# Substitutions in an antibody against a DUF3597 protein

The starting design is an antibody Fv that sits on a largely helical surface of a DUF3597 domain-containing protein from Pseudomonadota. All three heavy chain (HC) binding loops touch the target, along with the first and third loops of the light chain (LC). The structures and outcomes here are computed, not measured, so real binding may differ.

Target: MGILSSIFQKIFPPSHPAVTQSAASGSTSGSSAAPAQPSSAGGSTIAPDAPAASQAIQEVDVENVLDAMPSAQQLNWRTSIVDLMKLLGLDSSLQSRTSLAHELNYSGDTSDSAAMNIWLHRQVMNKVAQNGGKVPADLKD

Starting design: VH: EVQLVESGGGLVQPGGSLRLSCAASGFTLSYYVIHWVRQAPGKGLEWVASIFIYNGKTYYADSVKGRFTISADTSKNTAYLQMNSLRAEDTAVYYCARFGDYSYLTLAYWGQGTLVTVSS VL: DIQMTQSPSSLSASVGDRVTITCRASQSISNSLAWYQQKPGKAPKLLIYSASTLQSGVPSRFSGSRSGTDFTLTISSLQPEDFATYYCQQNYRYPLTFGQGTKVEIK

Predicted structure:
Amino acid sequence: MGILSSIFQKIFPPSHPAVTQSAASGSTSGSSAAPAQPSSAGGSTIAPDAPAASQAIQEVDVENVLDAMPSAQQLNWRTSIVDLMKLLGLDSSLQSRTSLAHELNYSGDTSDSAAMNIWLHRQVMNKVAQNGGKVPADLKD
Amino acid sequence: EVQLVESGGGLVQPGGSLRLSCAASGFTLSYYVIHWVRQAPGKGLEWVASIFIYNGKTYYADSVKGRFTISADTSKNTAYLQMNSLRAEDTAVYYCARFGDYSYLTLAYWGQGTLVTVSS
Amino acid sequence: DIQMTQSPSSLSASVGDRVTITCRASQSISNSLAWYQQKPGKAPKLLIYSASTLQSGVPSRFSGSRSGTDFTLTISSLQPEDFATYYCQQNYRYPLTFGQGTKVEIK
């Protein structure tokens, strides 16, 4: 289980394809996309944040999710990978960020942590957007 | 030490063009974001453009969209601002800037600025 | 676009005074606010980022705070080198926007 999948588990509901596909499939190579868990109950009266079985996938409003977290007023998750990881309750150390950089195939110098951190933040936002997260246009490519 | 040095400013007629350079030293440009910020004489600061150098993603102020182009050449460790269709209101000192260790949209390192004067 | 309204536009103060400058965002910008100091003929200098975090090398007499969309820069005891113009800047959304500045002058 990689650091990106841990990020997805914190942002997306447990039944969301971004979480379930990542947790269920070891065959996903490179940057991970979370696989679907057994689908959310189709025909349920529950108002899902995750896609209903066999039907349209509902986007997760990532900005609302992150802004609703307890430390969001103290942490600048929009421009800092360190603060994003802290907000999510993940290890934000240089070692963990370097591991995330390798997971995402960063080609830059990991000893230049300022450059690495900016790239990491952008790639995490890109991956979230690619996997059903509604991310502000300014935070993704 | 991190340094940014702007060059290429000067006097130009309305409708003219000018290319500004931002030479970076003390760091490798490839994975940074470079910003251009301008300041008209006696006036406040105005953000102009930004570039994520690793993939070329750019952002522009509405006042310059379609006229200005931000770019970079990593082999020369230099960013550029191509300014076309210049107007009198583009008269300003132009700074390039880089973020610090924390946030890529806050401007921790600044060059000395280069003056652009657009006048008949 | 997010407008940043800074007040006052200028103020006069003496060395040792407590100085407060405010900046109001036209919408919520979370903590995405920076403060800059600029002296005549020089480039701006970053003082505070993320509303309240001091940039490395900035004296502890500078502090930043937030209440909703209102942001405050405070200089607890004004020093001779603090006479300058101060700008806030939001970095929540493009276009990035600055306040119009507050000139702090010697009384």
């Amino acid at each position: 289980m990689g650091i990106l999948s841990s990020i997805f588990q914190k942002i997306f509901p447990p039944s969301h394809p971004a979480v379930t596909q990542s947790a269920a499939s070891g065959s996903t190579s490179g940057s991970s996309a979370a696989p679907a868990q057994p689908s959310s109950a189709g025909g349920s009266t529950i108002a899902p944040d995750a896609p209903a079985a066999s039907q349209a996938i509902q986007e997760v409003d990532v900005e609302n999710v992150l802004d609703a977290m307890p430390s969001a007023q103290q942490l600048n998750w929009r421009t800092s990978i360190v603060d994003l990881m802290k907000l999510l309750g993940l290890d934000s150390s240089l070692q963990s960020r370097t591991s995330l950089a390798h997971e995402l195939n960063y080609s830059g110098d990991t000893s230049d942590s300022a450059a690495m951190n900016i790239w990491l933040h952008r790639q995490v936002m890109n991956k979230v957007a690619q996997n059903g997260g509604k991310v502000p246009a300014d935070l993704k490519d | 030490e991190v340094q940014l040095v702007e060059s290429g400013g000067g006097l130009v007629q309305p409708g003219g063009s000018l290319r500004l350079s931002c030479a970076a030293s003390g760091f490798t440009l490839s994975y940074y974001v470079i910003h251009w910020v301008r300041q008209a004489p006696g006036k406040g600061l105005e953000w102009v453009a930004s570039i994520f150098i690793y993939n070329g993603k750019t952002y522009y102020a509405d006042s310059v969209k379609g006229r200005f182009t931000i770019s970079a050449d990593t082999s020369k460790n230099t960013a550029y601002l191509q300014m076309n269709s210049l107007r009198a209101e583009d008269t300003a000192v132009y700074y390039c800037a880089r973020f610090g260790d924390y946030s890529y949209l806050t401007l921790a390192y600044w060059g000395q600025g280069t003056l652009v004067t657009v006048s008949s | 676009d997010i407008q940043m309204t800074q007040s006052p536009s200028s103020l006069s103060a003496s060395v040792g005074d407590r100085v407060t400058i405010t900046c109001r965002a036209s919408q919520s910008i979370s903590n995405s606010l920076a403060w800059y100091q600029q002296k005549p003929g020089k480039a701006p200098k970053l003082l505070i980022y993320s509303a309240s975090t001091l940039q490395s090398g900035v004296p502890s007499r500078f502090s930043g705070s937030r209440s909703g969309t209102d942001f405050t820069l405070t200089i607890s005891s004004l020093q001779p080198e603090d006479f300058a113009t101060y700008y806030c800047q939001q970095n929540y959304r493009y276009p990035l926007t600055f306040g119009q500045g507050t000139k702090v002058e010697i009384k």

Numbering is sequential along each chain, and residues without an HC or LC label are the target's.

## HC N55G and HC D101E

HC N55 in CDR-H2 hydrogen-bonds to D141, while HC D101 in CDR-H3 only grazes A114 and N117. Do these substitutions hurt predicted binding?

No, they help, and both are carried forward. HC E101 hydrogen-bonds to S113 and lies against A114, probably thanks to its longer reach. HC G55 makes no lasting contact and HC Y54 loses its hydrogen bonds, but HC K57 and HC Y59 now bond to the target's backbone. Neither substitution can be credited alone.

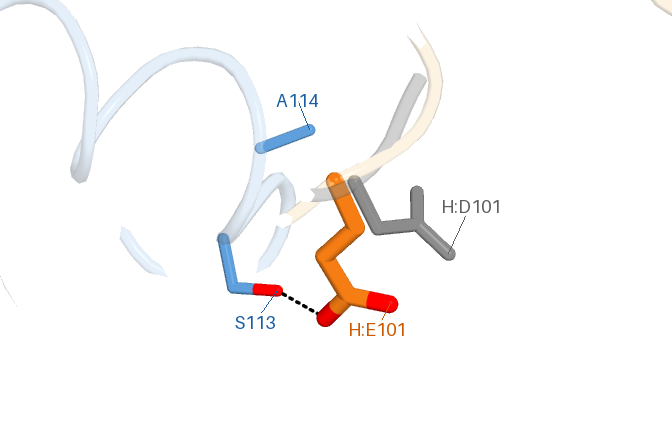
HC D101E beside S113 and A114, with the old side chain gray, the new one orange and target residues blue. These views use one predicted model apiece and draw its polar contacts as dashes; the text counts only contacts that most of the models share.

## HC Y32F and HC Y54Q

HC Y32 in CDR-H1 hydrogen-bonds to D112 and touches A114 and A115; HC Y54 in CDR-H2 rests on W119. Does this pair push predicted affinity up or down?

Down, so it is dropped. HC Q54 still meets W119, but HC F32 loses D112. The missing hydroxyl is a plausible cause, though not isolated here.

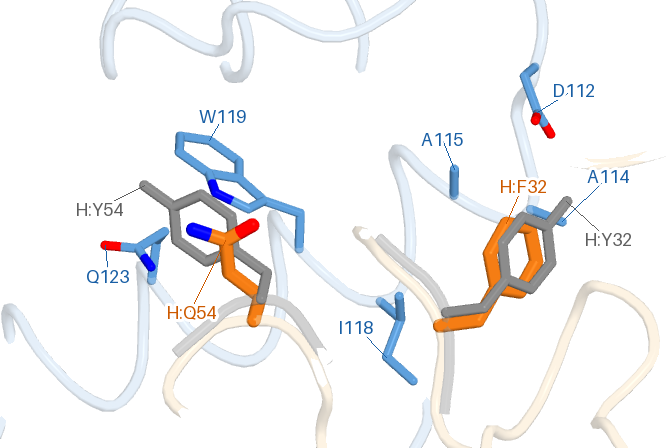
HC Y32F and HC Y54Q with D112, A114, A115 and W119.

## HC Y59Q and LC Y94K

HC Y59 in CDR-H2 hydrogen-bonds to R122, and both it and LC Y94 in CDR-L3 bond to and lie against D138. True or false: replacing them costs binding in the model.

True, and heavily. The variant cannot be placed reliably, so its contacts are unknown. Losing the rings around D138 may be responsible, and both tyrosines stay.

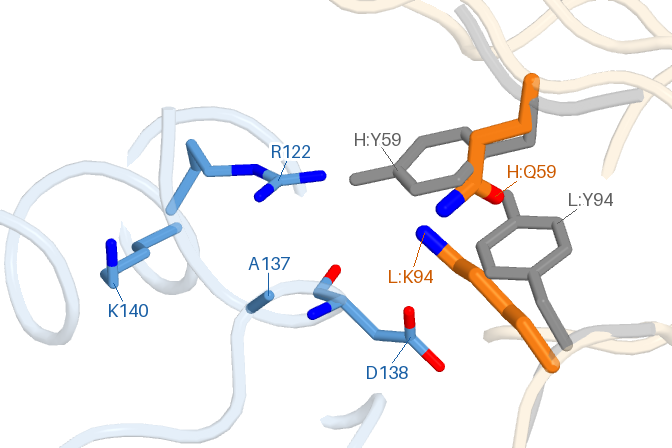
HC Y59Q and LC Y94K overlaid on the earlier pose, near R122 and D138.

## HC S103Y

HC S103 in CDR-H3 hydrogen-bonds to T79. Does tyrosine weaken or strengthen predicted binding?

It strengthens it, and joins the best design so far. The ring lies across N76, S80 and D83, and the tyrosine hydrogen-bonds to D83. A broad ring with a polar tip seems to cover surface that serine cannot reach.

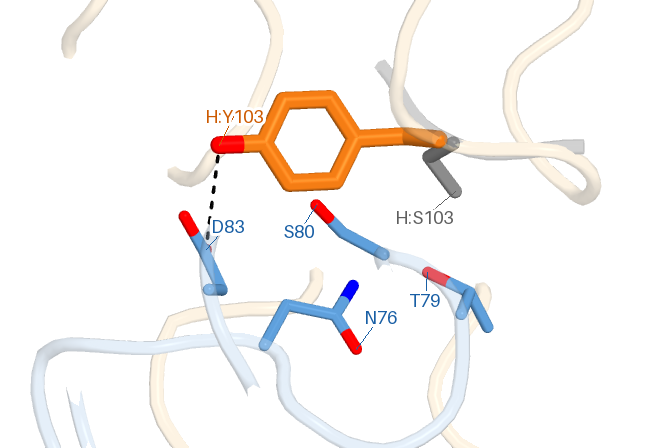
HC S103Y with N76, T79, S80 and D83.

## LC S32K

LC S32 in CDR-L1 hydrogen-bonds to N76. Is lysine here expected to hurt binding?

Yes, predicted binding suffers badly, so serine stays. Lysine touches N76 and bonds to the L75 backbone, while framework residue LC R66 loses its bond to the Q73 backbone. These modest shifts do not explain so large a fall, though a long, charged side chain may fit poorly.

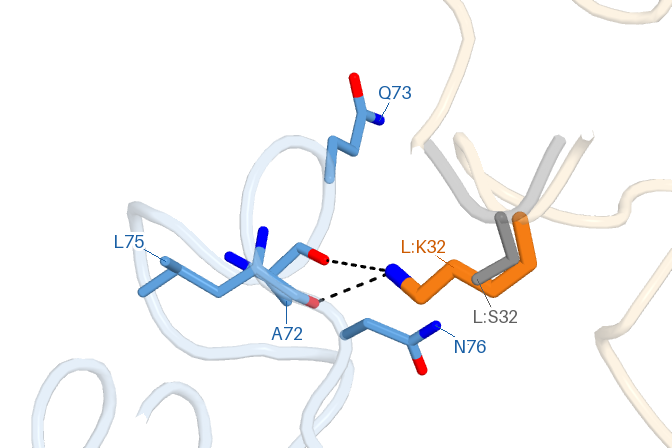
LC S32K with Q73, L75 and N76.

## HC Y104V and LC S30F

HC Y104 in CDR-H3 bonds to the backbone of R78 and T79 and nestles against T79, I118 and H121. LC S30 in CDR-L1 bonds to the backbone of A72 and Q73. Which way does modelled affinity move?

Sharply down, leaving no trustworthy pose, and neither is kept. Valine probably cannot bridge loop and helix as tyrosine does, but the bulky phenylalanine may share the blame.

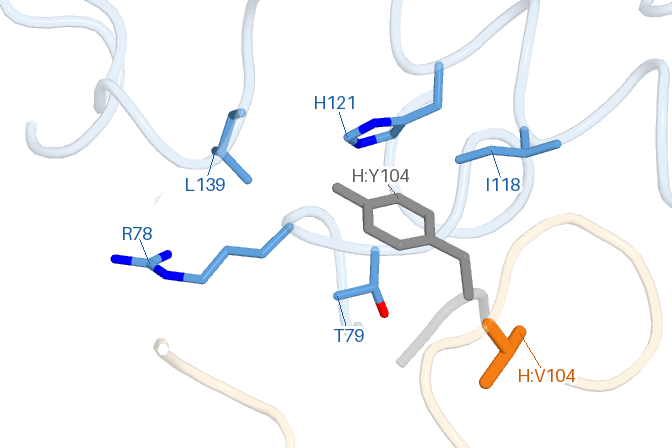
HC Y104V overlaid on the earlier pose, near R78, T79, I118 and H121.

## HC Y103Q

HC Y103 covers N76, S80 and D83 and hydrogen-bonds to D83. True or false: glutamine gives up some predicted binding.

True, a great deal, so tyrosine remains. The model settles on no dependable arrangement. Glutamine can also donate hydrogen bonds, which suggests that polarity without a ring is insufficient here.

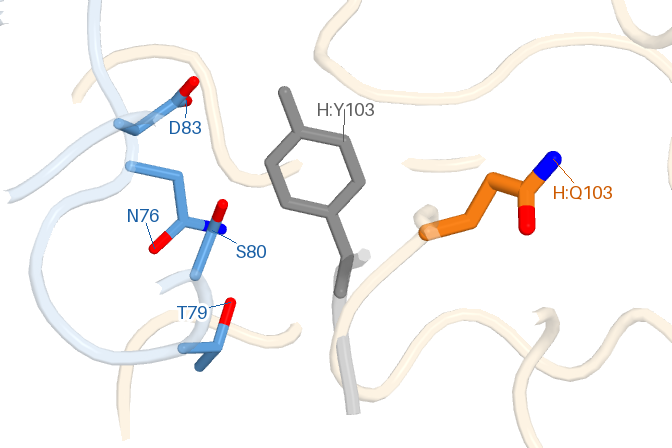
HC Y103Q overlaid on the earlier pose, near N76, S80 and D83.

## LC S30R

LC S30 touches Q73 and bonds to the backbone there and at A72. Does arginine weaken or strengthen computed binding?

Neither; it holds steady, and serine stays. Arginine keeps touching Q73 and forms a salt bridge with D67, but the backbone bonds go, as does the bond from LC Y92 to R78. Gains and losses may cancel.

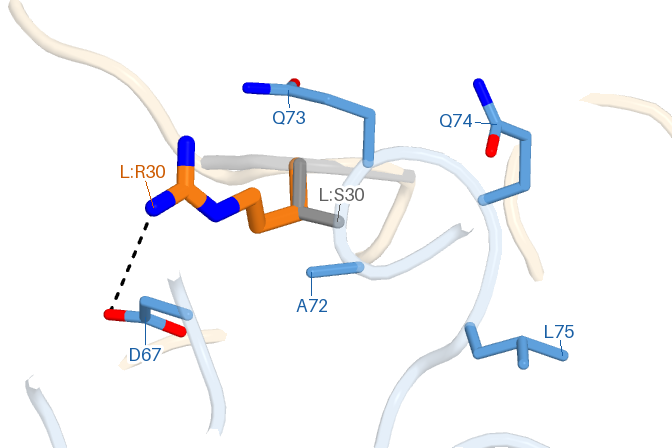
LC S30R with D67, A72 and Q73.

## LC Y94M

LC Y94 leans on D138. Would methionine harm predicted binding?

No, it is essentially neutral, and is not adopted. Methionine only brushes D138, while LC S28 gains a bond to Q73 and LC S30 loses its backbone partners. This ring appears dispensable, so the earlier paired loss may owe more to HC Y59Q or to the added lysine.

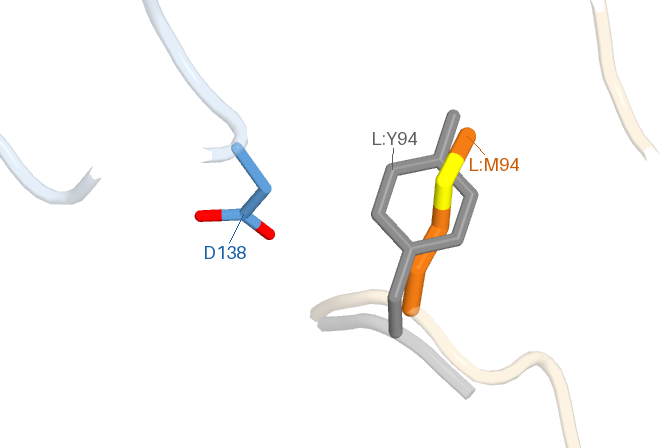
LC Y94M beside D138.

## HC F99L and LC S30N

HC F99 in CDR-H3 presses on A114 and I118, and LC S30 bonds to the backbone of A72 and Q73. Does predicted affinity rise or fall in this round?

It rises, and both substitutions enter the best design so far. HC L99 retains I118, which HC Y32 now touches and HC Y104 leaves. LC N30 keeps the A72 bond and rests on Q73. Repacking around I118 might help, but the contacts offer no clear explanation, and either change could be responsible.

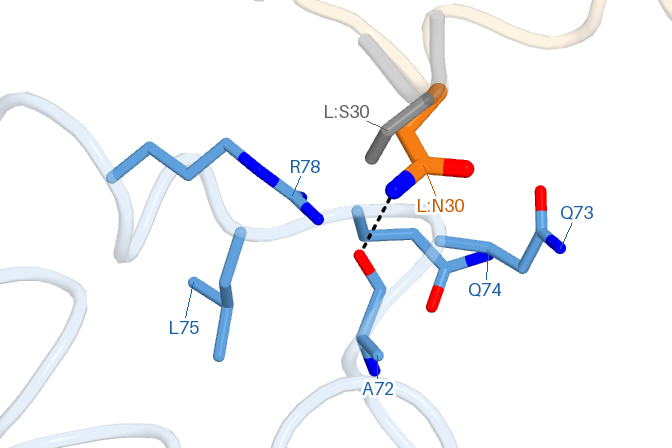
LC S30N with A72, Q73 and Q74.

## HC L99A

HC L99 sits against I118. True or false: trimming it to alanine costs binding.

False; predicted binding is retained, though leucine stays. Alanine makes no persistent contact, but HC Y104 returns to I118 and HC Y102 gains a backbone bond to S80. Its neighbours seem able to compensate.

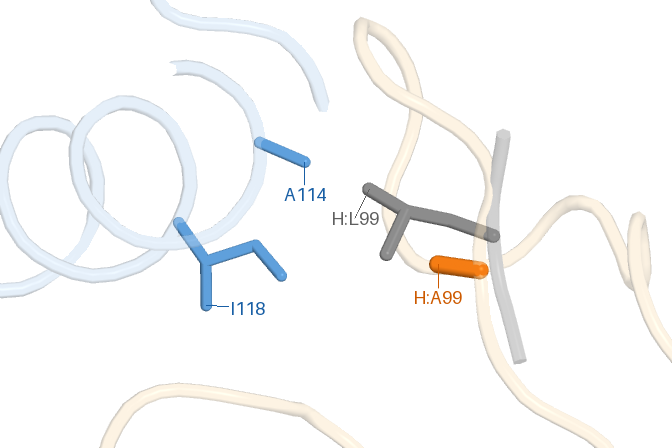
HC L99A with A114 and I118.

## HC Y103F and LC R93S

HC Y103 hydrogen-bonds to D83. LC R93 in CDR-L3 forms a salt bridge with E63, although it lies near the similarly charged R78. Does the pair weaken or strengthen modelled binding?

It weakens it, and is discarded. Phenylalanine preserves the packing but cannot bond to D83, and serine loses hold of the target. Either lost link to an acidic residue could account for the decline.

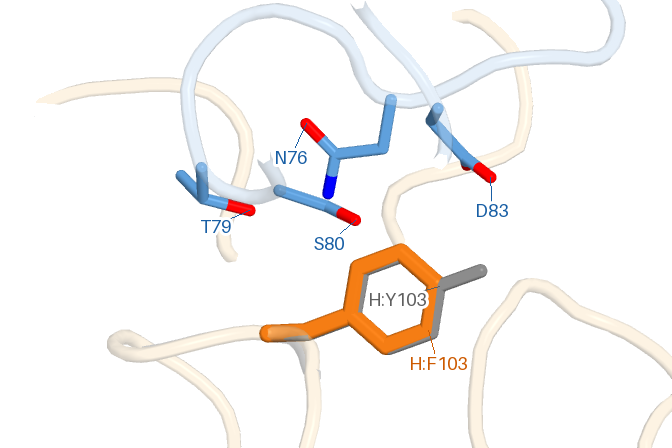
HC Y103F with N76, S80 and D83.

## HC Y32H and HC Y103H

HC Y32 bonds to D112 and touches A114, A115 and I118, while HC Y103 bonds to D83. Do histidines hurt predicted binding?

No, it hardly changes, and the tyrosines stay. HC H32 keeps the D112 bond. HC H103 shifts to T79 and I118, bonding to the T79 backbone, and HC Y104 loses its bonds to R78 and H121. Polar rings appear acceptable, at least in combination, even with rearranged contacts.

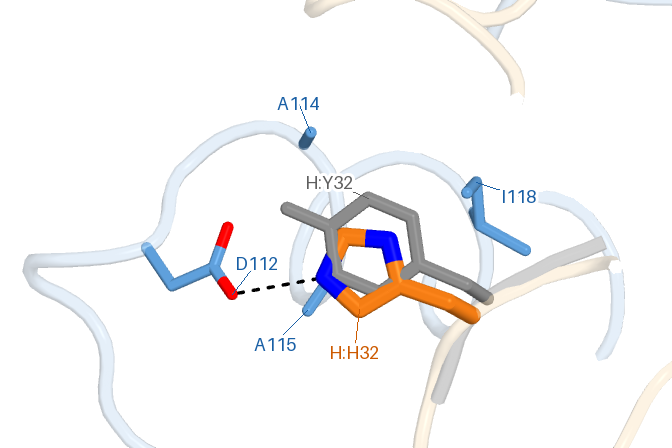
HC Y32H with D112, A114, A115 and I118.

## HC F52Y and HC E101W

HC F52 in CDR-H2 lies against I118 and R122. HC E101 bonds to S113 and, through its backbone, to N117. Is affinity expected to go up or down?

Far down in the prediction, with no credible pose, so both are rejected. Tryptophan may crowd the helix, or the added hydroxyl may lack room; this round cannot separate them.

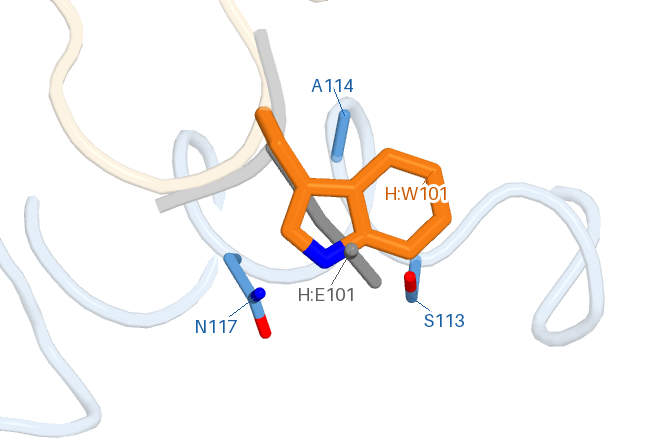
HC E101W overlaid on the earlier pose, near S113, A114 and N117.

## HC Y32G

HC Y32 spans D112, A114, A115 and I118. True or false: glycine sacrifices some computed binding.

True, and tyrosine is kept. Glycine merely skims I118, and a new salt bridge from HC R98 to D112 apparently cannot replace the ring's packing and hydrogen bond.

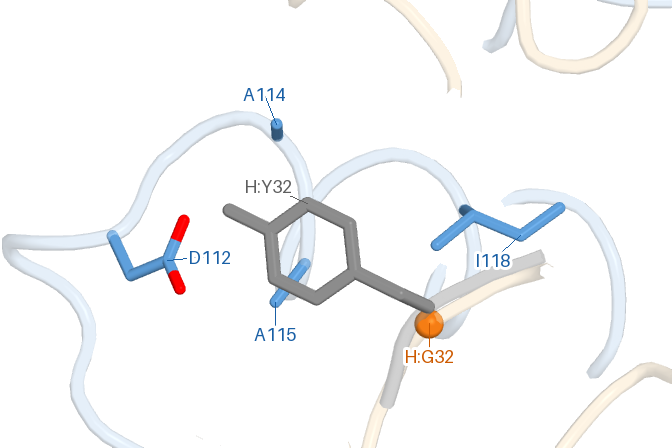
HC Y32G with D112, A114, A115 and I118.

## The final design and what the target favors

The best design overall carries HC N55G, HC F99L, HC D101E, HC S103Y and LC S30N. It is predicted to bind far better than the start, with a confidently modelled interface.

Final design: VH: EVQLVESGGGLVQPGGSLRLSCAASGFTLSYYVIHWVRQAPGKGLEWVASIFIYGGKTYYADSVKGRFTISADTSKNTAYLQMNSLRAEDTAVYYCARLGEYYYLTLAYWGQGTLVTVSS VL: DIQMTQSPSSLSASVGDRVTITCRASQSINNSLAWYQQKPGKAPKLLIYSASTLQSGVPSRFSGSRSGTDFTLTISSLQPEDFATYYCQQNYRYPLTFGQGTKVEIK

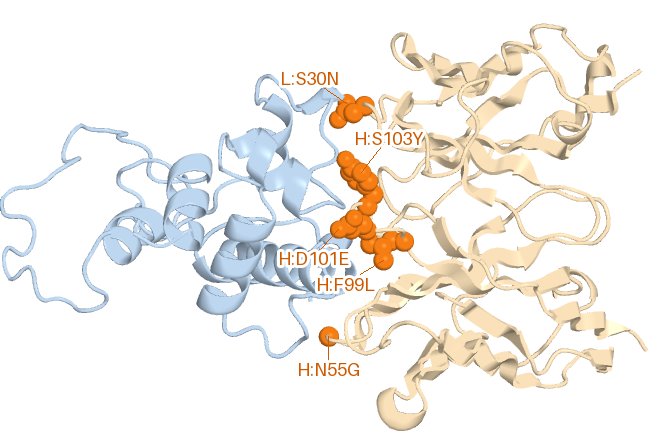
The final complex, with the target pale blue, the binder pale orange and side chains that differ from the start as orange spheres.

The predictions favor rings that can hydrogen-bond at HC 32, facing D112, and at HC 103, where tyrosine reaches D83; histidines are tolerated together. They also favor serine over lysine at LC 32, beside N76.

Paired substitutions give less certain support for glutamate at HC 101 with glycine at HC 55, and for leucine at HC 99 with asparagine at LC 30. With the same caution, they favor keeping the aromatic HC F52, HC Y59 and HC Y104 around I118, H121 and R122, and the positive LC R93 opposite E63. There is some freedom at HC 99, LC 30 and LC 94, which accept alanine, arginine and methionine respectively.

For predicted binding, the clearest things to avoid are stripping the ring from HC 32 or HC 103 and placing lysine at LC 32.